Engineer: The target is the molybdopterin synthase catalytic subunit from Pentapetalae: MNSEDKTLVEIVDENKQIELAKYINYVSAPQAGAIATFSGTTRDTFEGKTVVELRYEAYVPMAIRNLKSICSSARSSWDLHSIAVAHRVGLVPVGETSVFISVSATHRADALDACKFLIDEL

The starting design is a 70-residue minibinder: MSPFERLARRIRRVLAQVDADAAFERLAPVLGIGRRIRLDGGTAYGFSFPSSDDDIRATQAVLDQILAEQ

In silico complex, binder last:
């Protein structure tokens, strides 16, 4: 039992914007000297063509399981304090955030490296 | 080529051969999160990929079923 593992994984409902501060605040702690974040946004082009619409669909139980597994892998590789991952579903307009990651650690190298790993695994 | 890369290639090949929207609806639940990108010249599809051999096998089985229904 590990009462110090603090991980939040959420699927954010259609037409809601991801509240970034929620996830930054979630990972904040006095003993964590670094927070690394990533915001994935919808670009206006894909493979040289104009994006008309981007829509995410999720089977929520499987999505949560996969995201938690990726977070567990990050903890096995780096010394982390807290992790928060939010993934939006439904229509995500150009320029809006579809995925947000926040990772805290005592030292910035762990936070930054784990954040990059999490982005790459998504 | 990794198992993920092989699966991704197969998904793309199958979607090119069948009703892509119908196939997408059957694949997204097995893969967890899928995306549909509507473009000015068509639709692109993307999926998160399974992390386990069991999930890869389940995805391959869905692809087999889709092709068999052609």
């Amino acid at each position: 039992m590990n009462s110090e593992d603090k991980t939040l994984v959420e699927i954010v409902d259609e037409n809601k914007q991801i509240e970034l501060a929620k996830y930054i605040n979630y990972v904040s702690a006095p003993q964590a000297g670094a927070i690394a974040t990533f915001s994935g946004t919808t670009r206006d082009t894909f493979e040289g063509k104009t994006v008309v619409e981007l829509r995410y669909e999720a089977y929520v139980p499987m999505a949560i399981r996969n995201l938690k597994s990726i977070c567990s892998s990050a903890r096995s590789s780096w010394d982390l304090h807290s992790i928060a991952v939010a993934h939006r579903v439904g229509l995500v307009p150009v320029g809006e955030t579809s995925v947000f990651i926040s990772v805290s650690a005592t030292h910035r190298a762990d936070a930054l490296d784990a954040c990059k790993f999490l982005i790459d695994e998504l | 080529m990794s198992p993920f890369e092989r699966l991704a290639r197969r998904i793309r090949r199958v979607l090119a051969q069948v009703d892509a929207d119908a196939a997408f609806e059957r694949l997204a639940p097995v893969l967890g999160i899928g995306r549909r990108i509507r473009l000015d010249g068509g639709t692109a599809y993307g999926f998160s990929f399974p992390s386990s051999d069991d999930d890869i096998r389940a995805t391959q089985a869905v692809l087999d079923q889709i092709l068999a229904e052609q």

How does it sit?

Analyst: Structures and outcomes here are computed rather than measured, with each effect drawn from comparing predicted interfaces. The binder's first strand and its flanking loops pair with the target's backbone from Thr50 to Tyr59. Binder Ile37, Leu39 and Ala44 gather around target Phe46, while binder Ile33 rests against target Ala63 and His87. The binder's second helix lies by target Glu57, Tyr59 and Asn66, and its third reaches target Arg65. Each variant is compared with the parent, the best design so far.

Engineer: What happens with L31W and D40Y?

Analyst: Binder Leu31, in the second helix, hydrogen-bonds through its backbone to target Asn66, and loop residue Asp40 pairs with the backbone of target Thr50. The variant is predicted to bind worse. It has no reliable placement, so crowding by the larger rings is only a guess.

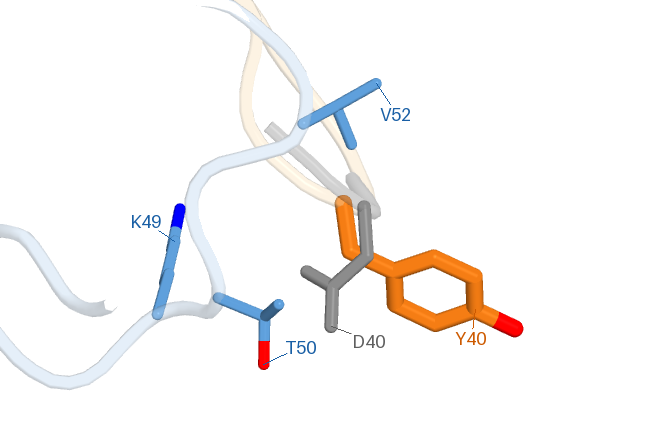
D40Y is shown near target Lys49, Thr50 and Val52, with the old side chain gray, the new one orange and target residues blue. Throughout, dashed lines are the polar contacts of just the one model drawn; only those that persist from model to model count as bonds in the text.

Engineer: And F24L with L31F?

Analyst: Both sit in the binder's second helix, Phe24 against target Glu57 and Leu31 by target Asn66. This pair scores below the parent. Its position on the target is uncertain, leaving no contacts to show which substitution is responsible.

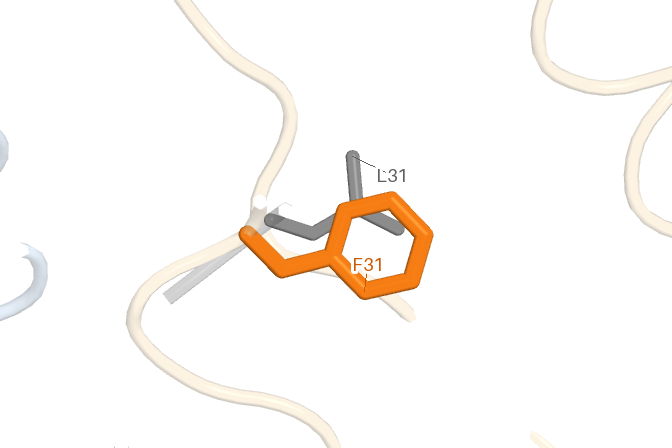
L31F is shown, with no target residue close enough to draw.

Engineer: What about L31Q with D55E?

Analyst: Besides Leu31 and its backbone bond, this changes third-helix Asp55, which forms a salt bridge with target Arg65. The result is about level with the parent. Both new residues only graze target Met62 and Asn66, but binder Phe49 gains contact with target Asn66 and Leu67, which may compensate.

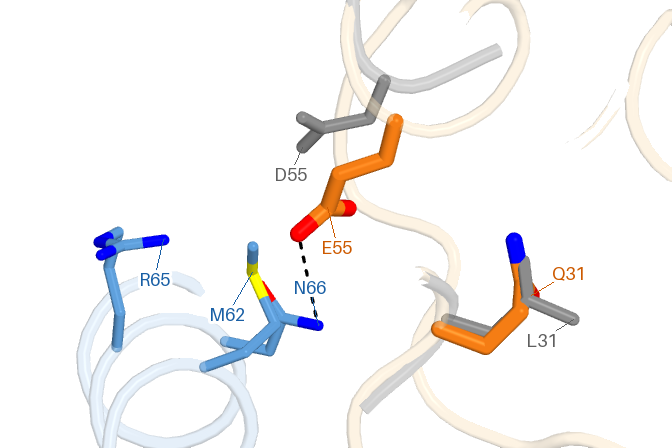
D55E and L31Q are shown with target Met62, Arg65 and Asn66.

Engineer: How does R35K fare?

Analyst: Arg35, in the binder's first strand, lies against target Tyr56. Predicted binding is essentially unchanged. Lysine makes the same contact, probably because either side chain can lay its hydrocarbon stem along the ring.

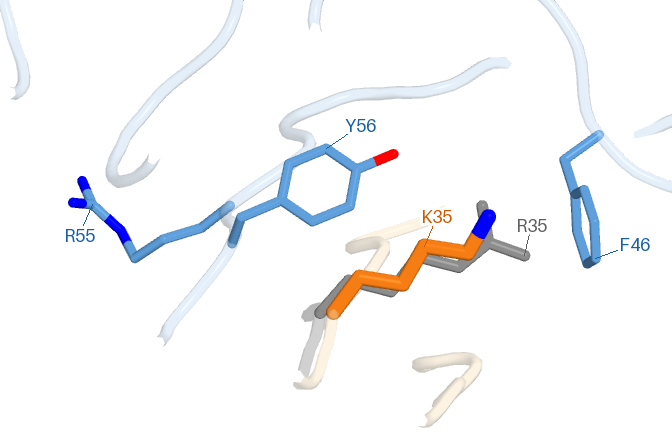
R35K is shown beside target Phe46, Arg55 and Tyr56.

Engineer: And S51R with D55A?

Analyst: Binder Ser51, in a loop, brushes target Asn66 and Ser69, while Asp55 pairs with target Arg65. The variant scores about the same as the parent. Arg51 forms a salt bridge with target Glu121 and Ala55 has no lasting contact, so one charge pair may be replacing another.

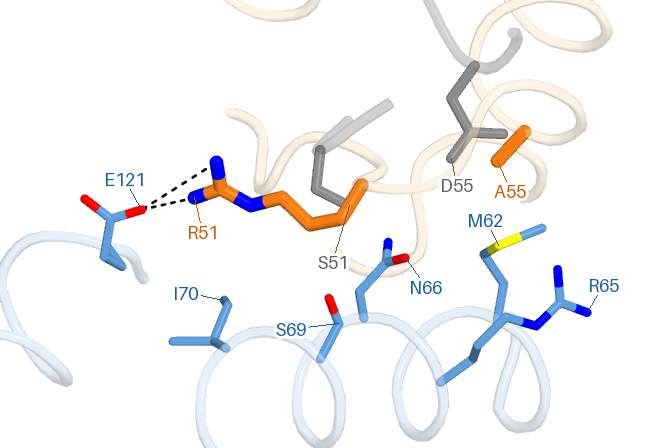
S51R and D55A are shown with target residues including Arg65, Asn66, Ser69 and Glu121.

Engineer: What do G32L and I33K do?

Analyst: Binder Gly32, just before the first strand, bonds to the backbone of target Tyr59, and Ile33 nestles against target Ala63 and His87. The variant is predicted to bind worse, and no dependable arrangement emerges. Leucine might crowd the backbone pairing, or lysine might bring charge into a site that prefers hydrocarbon.

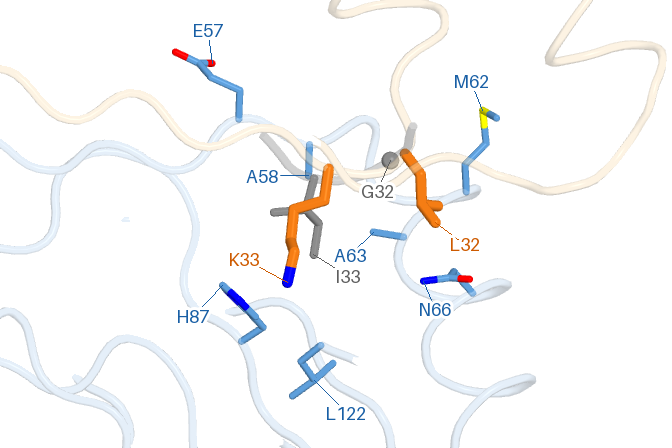
I33K and G32L are shown with target residues including Met62, Ala63 and His87.

Engineer: What about F24K with V30L?

Analyst: In the binder's second helix, Phe24 leans on target Glu57 and Val30 skims target Met62. This variant scores far below the parent and cannot be placed with confidence. Both variants that replace Phe24 fare poorly, suggesting that its ring matters, though neither changes it alone.

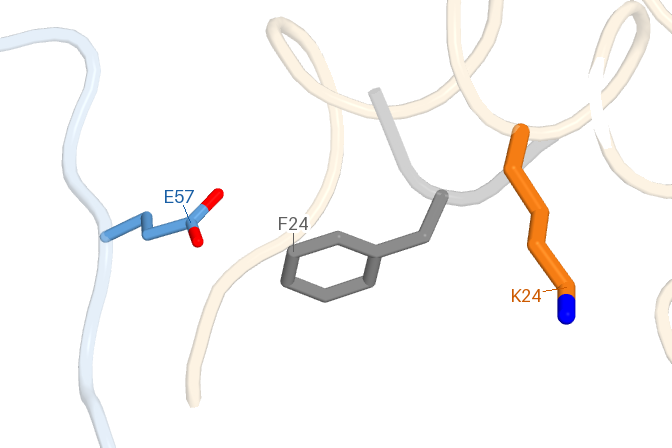
F24K is shown near target Glu57, with the variant laid onto the earlier design's pose.

Engineer: And F4R with S51Q?

Analyst: Phe4, in the binder's first helix, has no consistent target contact, and Ser51 only brushes target Asn66 and Ser69. The pair is predicted to bind far better, and this variant becomes the parent. Arg4 forms a salt bridge with target Glu121, while the longer Gln51 settles against target Asn66, Ser69 and Ile70. Binder Arg38 also gains a salt bridge with target Glu53, and binder Phe49 meets target Leu122. The wider interface probably explains the gain, but the credit cannot be divided.

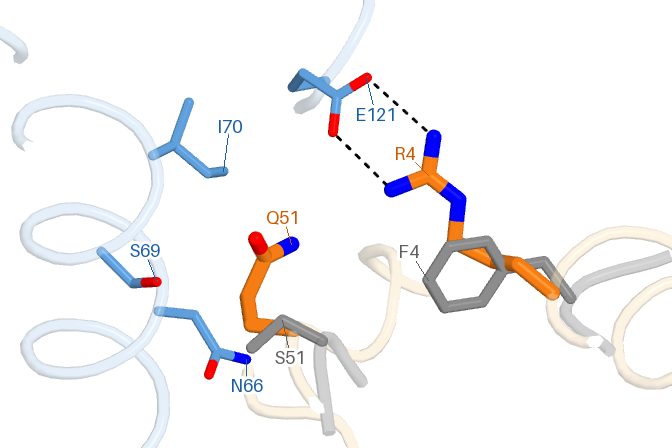
S51Q and F4R are shown with target Asn66, Ser69, Ile70 and Glu121.

Engineer: What does S48L do on that parent?

Analyst: Binder Ser48, in a loop, makes only glancing contact with target Asn66. The prediction hardly moves. Leucine reaches target Leu67, Ile70 and Leu122, and other contacts appear, but binder Phe49 loses target Leu122 and binder Gln51 loses its packing against target Asn66. The gains and losses may cancel, and Ser48 stays.

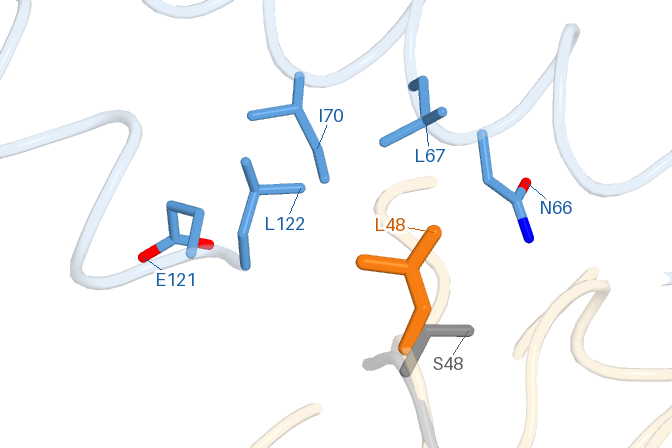
S48L is shown with target Asn66, Leu67, Ile70, Glu121 and Leu122.

Engineer: How about A44V with F49K?

Analyst: Ala44, in the binder's second strand, touches target Phe46, and loop residue Phe49 lies against target Glu121 and Leu122. This variant scores above the parent, so both substitutions carry forward. Val44 keeps the Phe46 contact, while Lys49 stays against Glu121 and hydrogen-bonds to the backbone of target Asp120. Valine may fill the space by the ring more fully, and an amine plausibly suits that acidic patch, but neither effect is isolated.

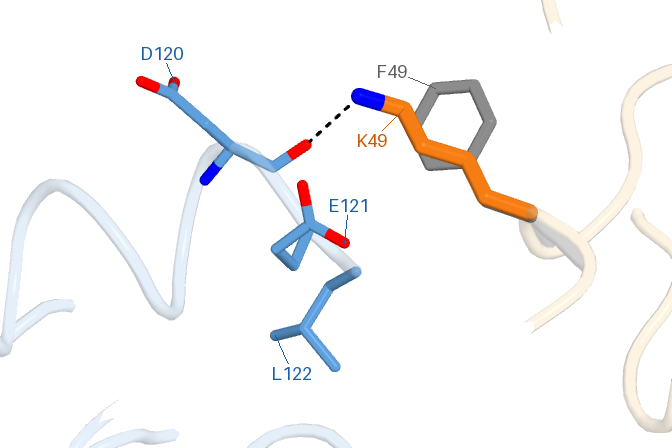
F49K is shown beside target Asp120, Glu121 and Leu122.

Engineer: And L31A with R38Y?

Analyst: Binder Leu31 has its backbone bond to target Asn66. First-strand Arg38 pairs with the backbone of target Val52 and Glu53 and forms a salt bridge with the latter. The variant roughly ties with the parent, which stays. The backbone bonds survive, and Tyr38 lies against target Glu53 and Arg55, perhaps making up for the lost charge pair.

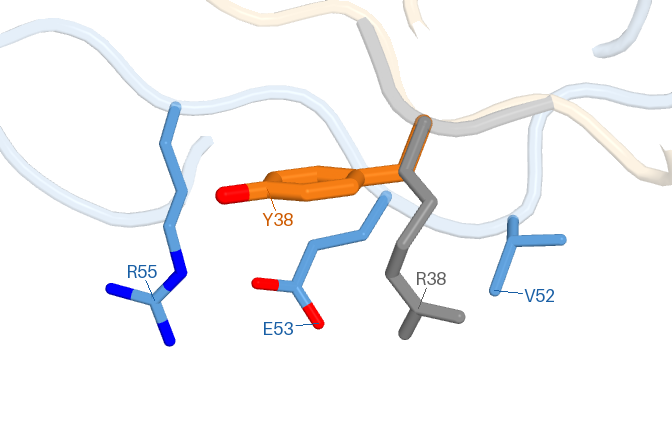
R38Y is shown with target Val52, Glu53 and Arg55.

Engineer: What about D40A with D55S?

Analyst: Binder Asp40 bonds to the backbone of target Thr50, and Asp55 pairs with target Arg65. There is no appreciable change in predicted binding. Ala40 just grazes target Thr50 and Val52, Ser55 loses steady contact, and binder Gln51 gains a hydrogen bond to target Glu121. Neither aspartate appears essential.

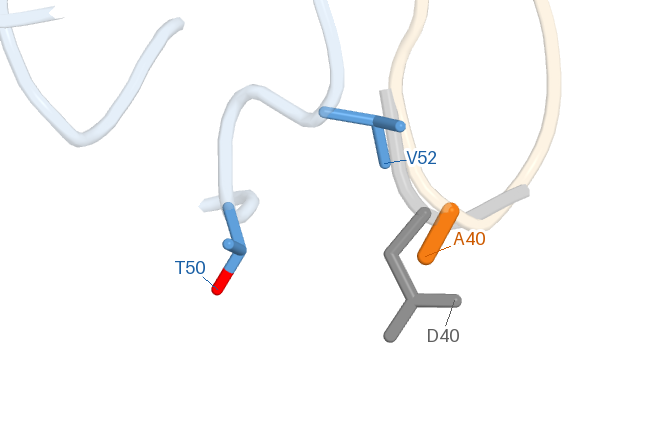
D40A is shown near target Thr50 and Val52.

Engineer: How do R4Y and D40K fare?

Analyst: Binder Arg4 has the salt bridge to target Glu121, and Asp40 the backbone bond to target Thr50. Together the substitutions score below the parent. Tyr4 makes no lasting contact, whereas Lys40 keeps the backbone bond and adds packing against Thr50. Losing Arg4 is therefore the likelier cause, even though binder Lys49 now forms its own salt bridge with Glu121.

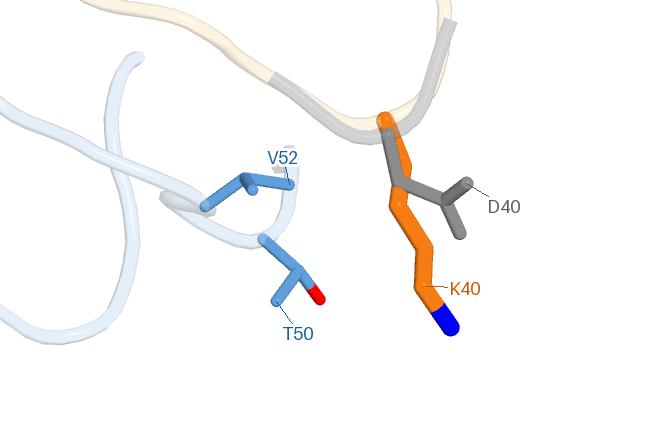
D40K is shown near target Thr50 and Val52.

Engineer: And G32S with R35M?

Analyst: Binder Gly32 pairs with the backbone of target Tyr59, and Arg35 rests on target Leu54 and Tyr56. The variant is predicted to bind worse. Met35 preserves that packing. Ser32 keeps its backbone bond, presses against target Met62 and Ala63 and hydrogen-bonds to target Asn66. However, binder Leu31 loses its own bond to Asn66, and binder Gln51 leaves target Ser69. Even a small side chain at position 32 may displace its neighbors, although the lost charge at 35 could also contribute.

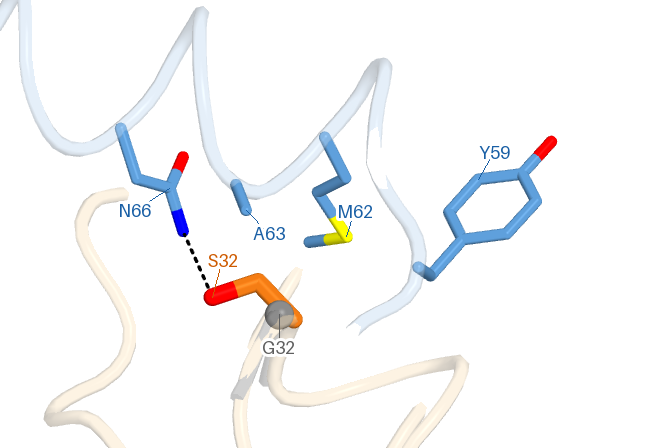
G32S is shown with target Tyr59, Met62, Ala63 and Asn66.

Engineer: What happens with P29F and G34L?

Analyst: Pro29, in the binder's second helix, sits against target Tyr59, and first-strand Gly34 pairs with the backbone of target Glu57. The result falls below the parent. Both contacts persist, but binder Arg36 loses its salt bridge to Glu57 and lies near the positive target Arg55. That may be the cost, even though an unfavorable approach between binder Glu25 and target Glu57 disappears.

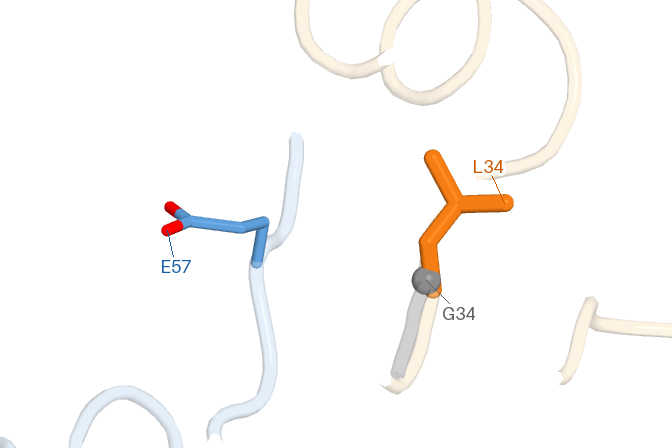
G34L is shown beside target Glu57.

Engineer: What about R36M with K49H?

Analyst: Binder Arg36 pairs with the backbone of target Arg55 and the charge of target Glu57, while Lys49 bonds to target Asp120 and touches target Glu121. Predicted binding is worse. Met36 retains the strand pairing without the salt bridge, and His49 retains Glu121 without the Asp120 bond. Both acidic sites probably prefer long, positive side chains, though either loss could dominate.

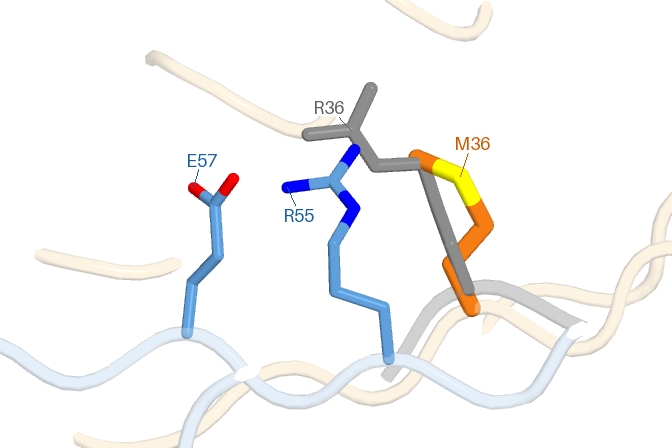
R36M is shown with target Arg55 and Glu57.

Engineer: And A28V?

Analyst: Ala28, in the binder's second helix, has no stable contact with the target. The variant scores above the parent and replaces it. Val28 reaches target Glu57 and Ala58. As the only substitution, it earns the credit, probably because its branched side chain fills a gap that alanine leaves open.

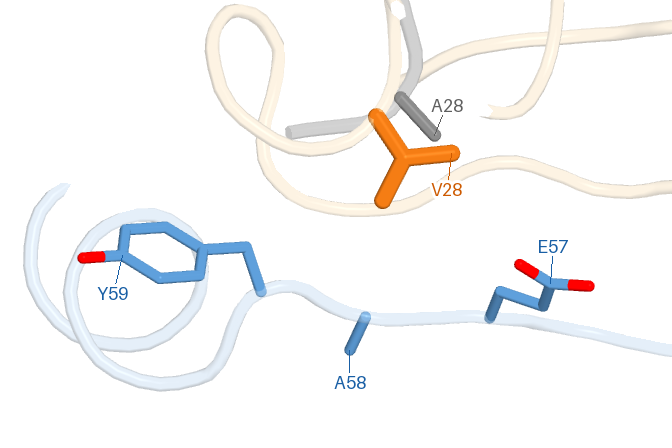
A28V is shown with target Glu57, Ala58 and Tyr59.

Engineer: What does G42S do?

Analyst: Gly42, in the binder's second strand, does not regularly touch the target. The variant comes out about even with the parent and is not kept. Ser42 brushes target Lys49, while binder Asp40 loses its backbone bond to target Thr50, again suggesting that this end of the pairing is tolerant.

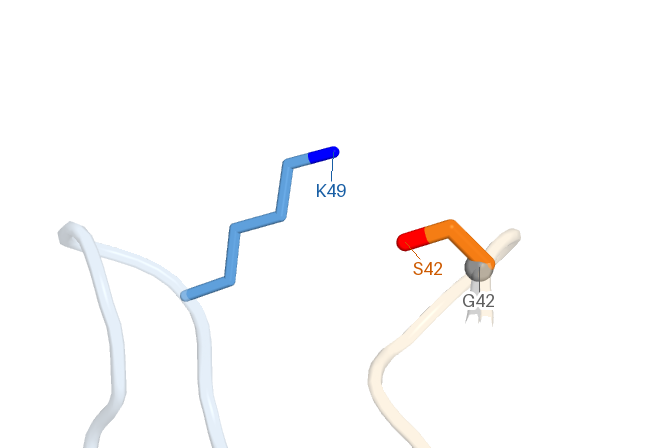
G42S is shown near target Lys49.

Engineer: Which design is best overall?

Analyst: The one carrying F4R, A28V, A44V, F49K and S51Q. It is predicted to bind far better than the start, and its modelled interface is confident.

Its sequence is: MSPRERLARRIRRVLAQVDADAAFERLVPVLGIGRRIRLDGGTVYGFSKPQSDDDIRATQAVLDQILAEQ

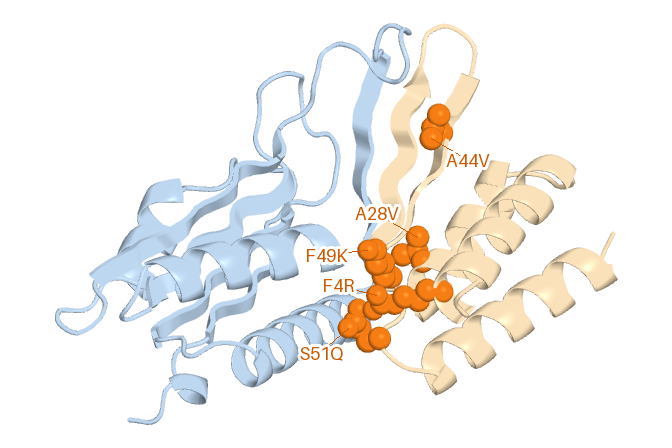
The whole final complex is shown with the target pale blue, the binder pale orange and side chains that differ from the start as orange spheres.

Engineer: So what does this target want from a binder?

Analyst: The predictions favor a strand paired with the target's backbone from Val52 to Tyr59, with hydrophobic packing alongside. Binder Ile37, Leu39 and Val44 surround target Phe46, Ile33 meets target Ala63 and His87, and Phe24, Val28 and Pro29 cover target Glu57 through Tyr59. Only Val28 has an isolated benefit, and Ile37 and Leu39 are never varied.

They also favor long, positive side chains facing the target's acids: binder Arg4 and Lys49 at the Asp120 and Glu121 patch, and binder Arg36 at Glu57. Binder Gln51 adds polar reach to the target helix around Ser69. Binder positions 38, 48 and 55 appear more forgiving.

The substitutions to avoid, judging from paired changes, are those that replace binder Gly32 or Gly34, remove the Phe24 ring, put an aromatic at 31 or a charge at 33, or strip the positive charge from 4, 36 or 49. Extra contacts seem to help predicted binding most when they leave the existing ones intact.